# Editing a minibinder against a YbaK/aminoacyl-tRNA synthetase-associated domain

The target is a YbaK/aminoacyl-tRNA synthetase-associated domain-containing protein from Actinomycetes.

Target sequence: MSDLPAAVHAMLADATAHGLTVTVRERPAASSLPEAAAILGVTPADIAKTIVVKRGEGSYLFAVIPGDKTIAWPRLRAAVGVNRLSLPDAAEALTATGYERGTITPIGARGDWPLYIDASLTGRTTAMGAGAHGYSAFVPIDDLAKGYGATVVELV

Starting binder: GEAEREARFNSEMENVFSEIAEMAQQGLLGEKAFHELAAKLIRVLKKNGKYRHLLKRMEAVRGTGDAKAIEAEMAQVNKEYNEALQ

Modelled complex:
């Protein structure tokens, strides 16, 4: 019997509401990107991470980038149209999204924050947070971008 | 010049906090990674005497070897640094 956590069910319901079909798989705890990729049977490049970025007090955005890359800040600032961005700590990120560290996804997040997706992910299906520990969500990136009105641009 | 050095320092700080925050948000960190990131943050902080108080706090917590305390202090230093920029 496949008993998914309530948070995963909520994430899946939100995906369906936005025309997005997501496949969820169990993923035992991993301590590194290569380990997570090995568990899922993919390469590290097939994992995307969702990063919560702070635009100002009470104002956030999501950046979805390849798991083995980091944000190119001048590019993200230019895409957003601001001079300054910062990163909240894990506790603030969890408060803003309703998701614990290691589970974060734009899908079903508490806030309706703008979504930015790195252009290199176009055409791909990637593993990402599923809203609960012990699970990964396989997400078709083009459908995510379409359903959630994402800005697709070079971010890394 | 002085303005250029300050801009590069702020860029280095932004990059190191980006690494810290990304790894913290992803939950894929081992204790060694937090120690290495703390060392990197300390090295950048040494480049600007304006933040000596933050440097001393980071050196103290890193000396404890307590990964949870190191993570918490890096988050607090990030917050205070960004407040000081405004």

All structures and binding effects here are computed, and would need checking by experiment.

## Round 1: Q25→W

Binder Q25, in helix 1, lies against target I51, V52 and I104 and hydrogen-bonds to the backbones of V52 and G102. With tryptophan, the design ranks far lower. No reliable binding pose emerges, probably because the bulky ring cannot reproduce glutamine's close, polar fit.

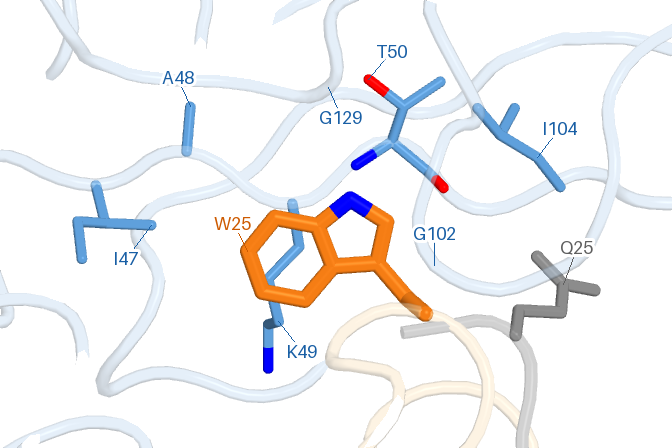
Q25→W near target K49, T50, G102 and I104, with the old side chain gray, the new one orange and target residues blue. Here and below, any dashes link polar atoms that lie close in one sampled model; the text goes by what most predictions agree on, which may be fewer bonds.

## Round 2: E22→N + Q25→D

Alongside Q25, binder E22 forms a salt bridge with target K49, touches I51 and T70, and hydrogen-bonds to the I71 backbone. Predicted binding is greatly reduced, and the binder's placement becomes uncertain. Both shorter side chains may fall short of their partners, though their effects cannot be separated.

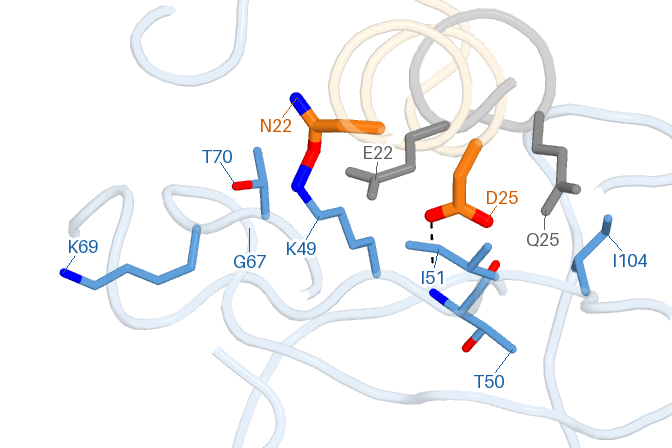
E22→N + Q25→D among target K49, I51, T70 and I104.

## Round 3: A21→M + A24→Y

In helix 1, A21 touches target L87, and the A24 backbone hydrogen-bonds to target R101. The pair ranks higher and becomes the parent sequence. M21 stays against L87, while Y24 keeps the backbone bond and adds packing against target A90 and R101. Binder G30 also gains a backbone bond with target S31. Covering more surface plausibly helps, but neither edit is tested alone.

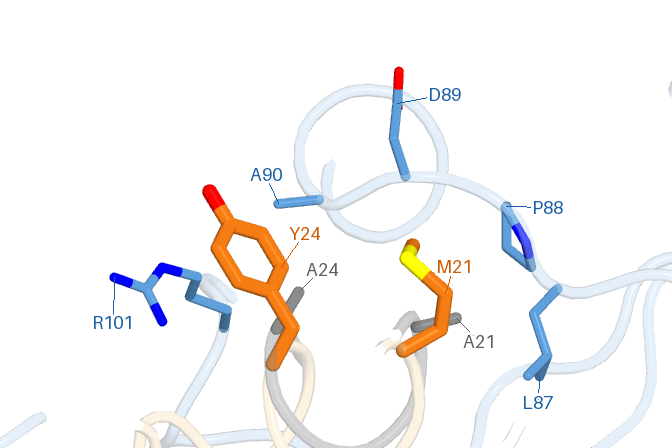
A21→M + A24→Y beside target L87, A90 and R101.

## Round 4: F34→T

F34, in binder helix 2, makes no lasting contact with the target. The predicted effect is strongly positive, and the edit is carried forward. T34 makes none either, but binder M23 now meets target L33 and K49, and binder N78 bonds to the target L87 backbone. Removing the ring may let the helices settle differently, an indirect effect that the contacts cannot establish.

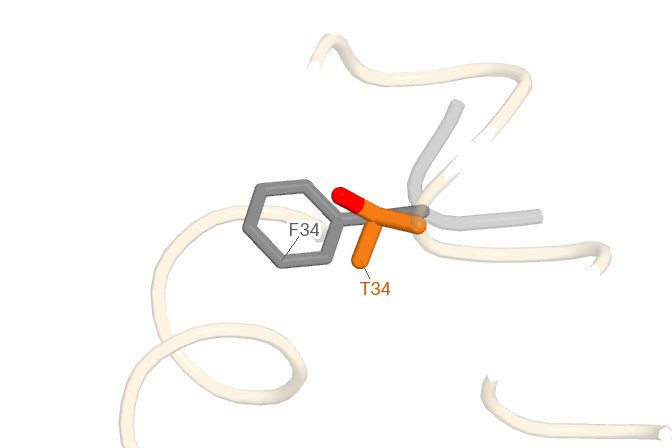
F34→T, with no target residue near enough to draw.

## Round 5: Q26→M

Q26, in helix 1, rests against target K49 and hydrogen-bonds to the T50 backbone. This variant is predicted to bind much worse. Methionine still touches K49 but cannot make that bond, and binder Y24 and N78 lose their hydrogen bonds to the target. A long nonpolar chain may sit poorly beside this polar strand backbone.

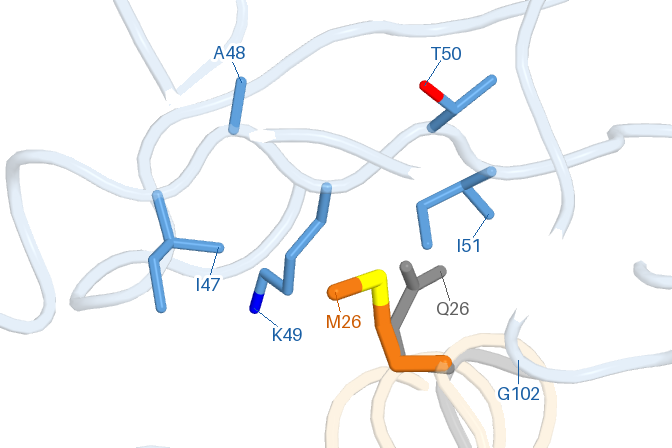
Q26→M next to target K49, T50 and I51.

## Round 6: L28→F + N78→M

Binder loop residue L28 nestles among target A30, S32, L33 and A36, while N78 in helix 4 bonds to the target L87 backbone. The combination ranks far lower. F28 lacks the A30 contact, M78 has no stable partner, and binder N82 leaves target S86. Either an awkward ring or a loosened helix 4 could be responsible.

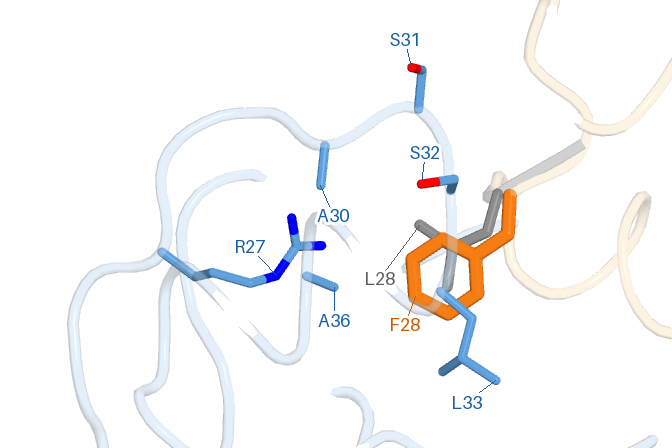
L28→F beside target A30, S32, L33 and A36.

## Round 7: M23→I

From helix 1, M23 reaches target L33 and K49. Isoleucine sharply reduces predicted binding. It only grazes K49, and binder N78 and N82 lose their target contacts. Branching close to the backbone may keep it from reaching L33.

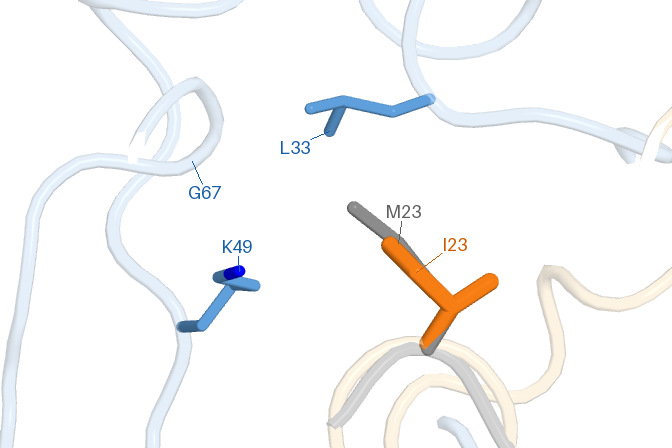
M23→I near target L33, K49 and G67.

## Round 8: M23→L + Y24→E

In the parent sequence, M23 touches target L33 and K49, and Y24 lies against target A90 and R101. The predicted effect is negative. L23 has no persistent contact here. E24 bonds to the A90 backbone and forms a salt bridge with R101, but binder E71 loses its own bridge to that arginine. Exchanging one bridge for another may not repay the loss of aromatic packing, though L23 could contribute too.

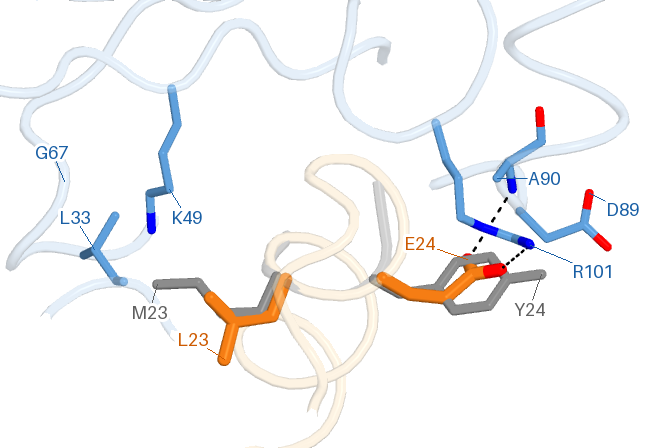
M23→L + Y24→E with target L33, K49, A90 and R101.

## Round 9: F17→L + M23→L

F17, also in helix 1, only brushes target L87, while M23 contacts target L33 and K49. Predicted binding is improved, and both edits join the parent sequence. L17 remains marginal to the interface and L23 touches only L33, so the contacts do not explain the gain. Leucine is evidently acceptable at position 23 in this setting, which casts suspicion on E24 in round 8.

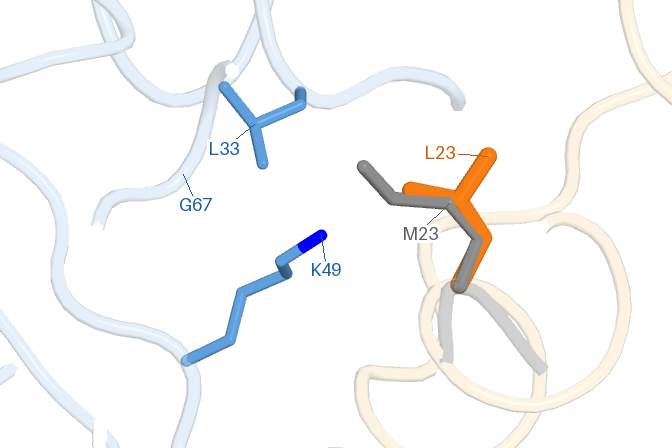
M23→L near target L33, K49 and G67.

## Round 10: S18→N + L28→F

S18 in helix 1 touches and hydrogen-bonds to target W73, and L28 sits in the target patch from A30 to A36. The design ranks lower. N18 touches W73 without the bond, and binder E14 loses its W73 contact. F28 keeps leucine's partners, but binder G30 loses its bond to target S31. Either disturbance could account for the drop.

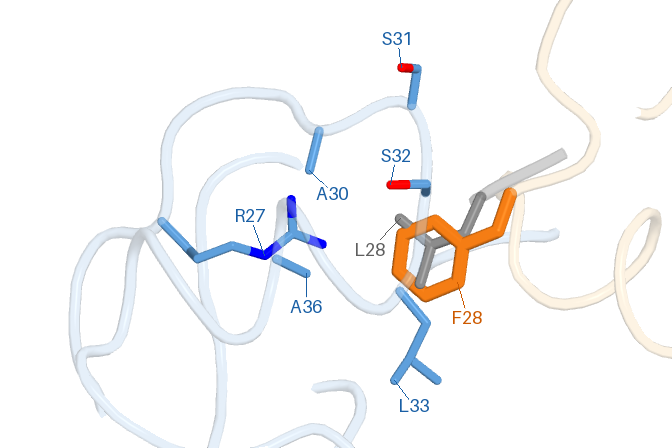
L28→F among target A30, S31, S32, L33 and A36.

## Round 11: A7→E + Q26→M

A7, early in helix 1, has no regular target partner, whereas Q26 engages target K49 and T50. Together the edits reduce predicted binding. E7 stays out of contact, and M26 again lacks the T50 bond. Given round 5, methionine is the likelier cause.

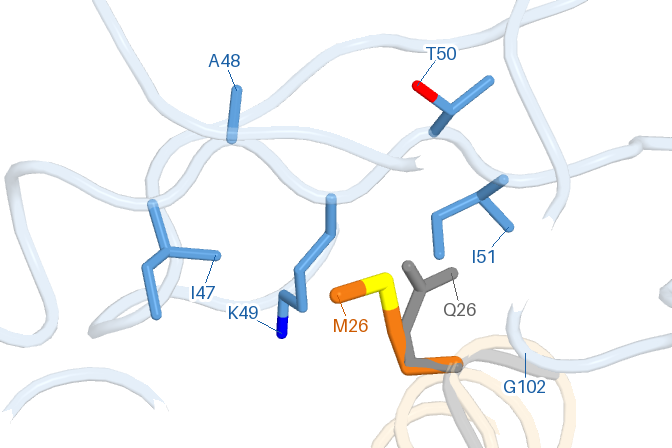
Q26→M beside target K49, T50 and G102.

## Round 12: Q26→S

Serine now replaces the same glutamine, with its contacts to target K49 and T50. Predicted binding is essentially unchanged, and the parent sequence stays. S26 only skims target K49, I51 and G102, while binder K79 gains a salt bridge with target D89. Because serine also gives up the T50 bond, methionine's penalty probably involves its nonpolar bulk, although the new bridge may compensate here.

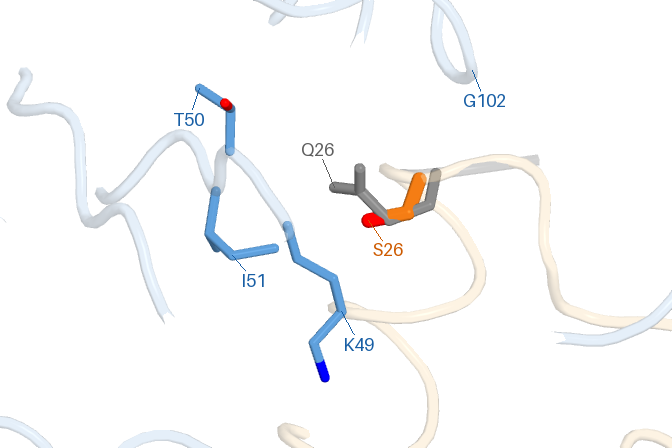
Q26→S with target K49, T50, I51 and G102.

## Round 13: L29→R

Binder loop residue L29 makes only glancing contact with target S31. The arginine variant is predicted to bind far worse. R29 gains a backbone bond to S31 but puts positive charge near target R101, and repulsion likely outweighs the new bond.

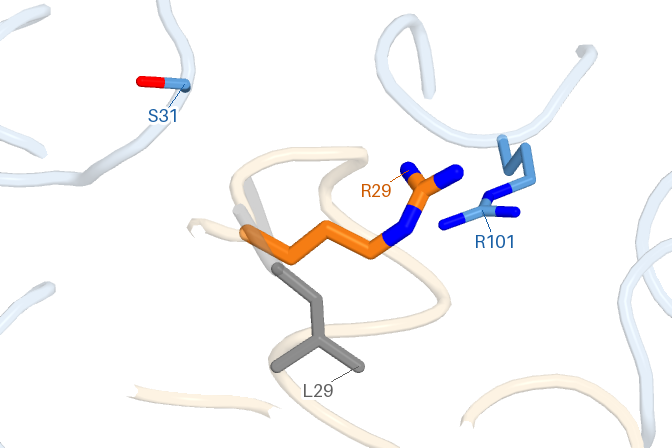
L29→R near target S31 and R101.

## Round 14: G30→Q

In the same loop, G30 pairs backbone to backbone with target S31. Glutamine ranks lower. It touches S31 without that bond, and binder L28 loses target A36. The loop may depend on a shape that glycine adopts more easily.

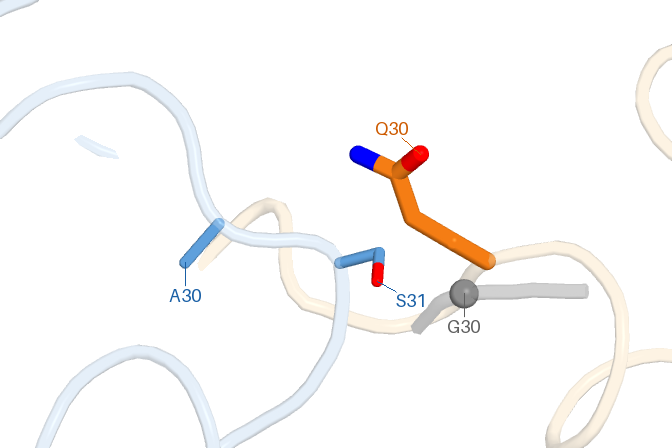
G30→Q beside target A30 and S31.

## Round 15: A33→L

Binder A33, in helix 2, has no sustained target contact. The predicted effect is about neutral, and the edit is not kept. The leucine also stays clear of the target, which probably explains why it is tolerated despite small contact shifts elsewhere.

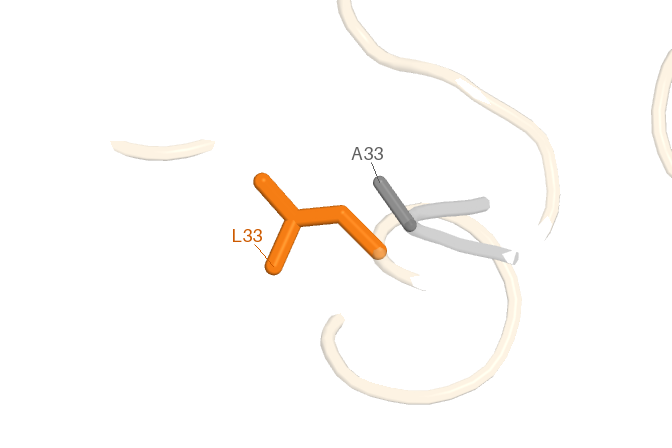
A33→L, with no target residue close enough to show.

## Round 16: E22→D + Q86→S

E22 engages target K49, I51, T70 and I71, while the binder's terminal Q86 has no consistent partner. Predicted binding is reduced. D22 keeps the K49 salt bridge and I51 contact but loses T70 and the I71 backbone bond, and S86 scarcely reaches target R84. Aspartate's shorter reach is the likelier cause, though it is not isolated.

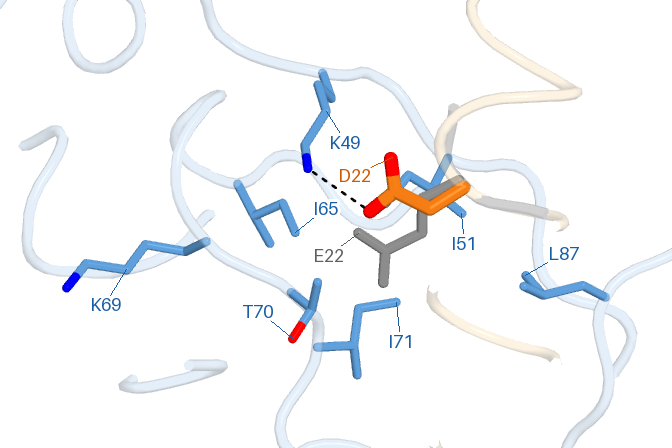
E22→D among target K49, I51, T70 and I71.

## The best design and what the predictions favor

The best design carries F17→L + A21→M + M23→L + A24→Y + F34→T. It ranks far higher than the start and has a confidently predicted interface.

Final binder: GEAEREARFNSEMENVLSEIMELYQQGLLGEKATHELAAKLIRVLKKNGKYRHLLKRMEAVRGTGDAKAIEAEMAQVNKEYNEALQ

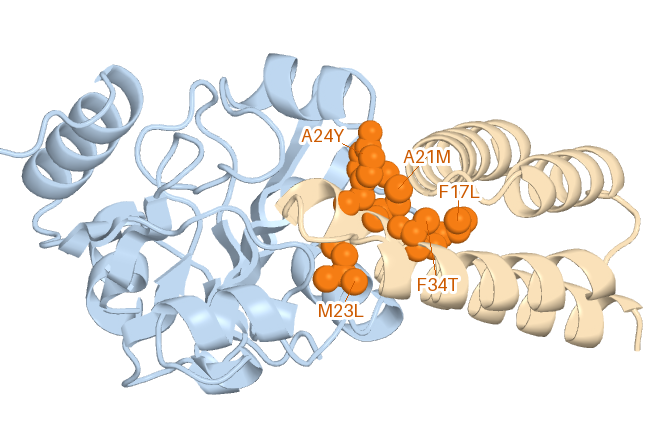
The final complex, with the target pale blue, the binder pale orange and side chains that differ from the start as orange spheres.

The predictions favor an interface carried by binder helix 1. At its center are Q25, bonding to the target V52 backbone, and E22, long enough to reach both target K49 and I71. Binder E14 and S18 hold target W73, with E14 also pairing with R77. Around them, the best design sets hydrophobic M21 against target L87, L23 against target L33, and aromatic Y24 against target A90 and R101. Position 26 suits a polar glutamine or serine.

Beyond that helix, the favored binder loop keeps L28 and G30, and helix 4 adds support through E71 and N78. Threonine is strongly preferred to phenylalanine at position 34, even without touching the target.

The predictions argue against tryptophan at binder position 25, isoleucine at 23, methionine at 26, glutamine at 30, and positive charge at 29 near target R101. Shorter side chains at 22 and 25, glutamate at 24 and phenylalanine at 28 also look unfavorable, though that evidence comes only from paired edits.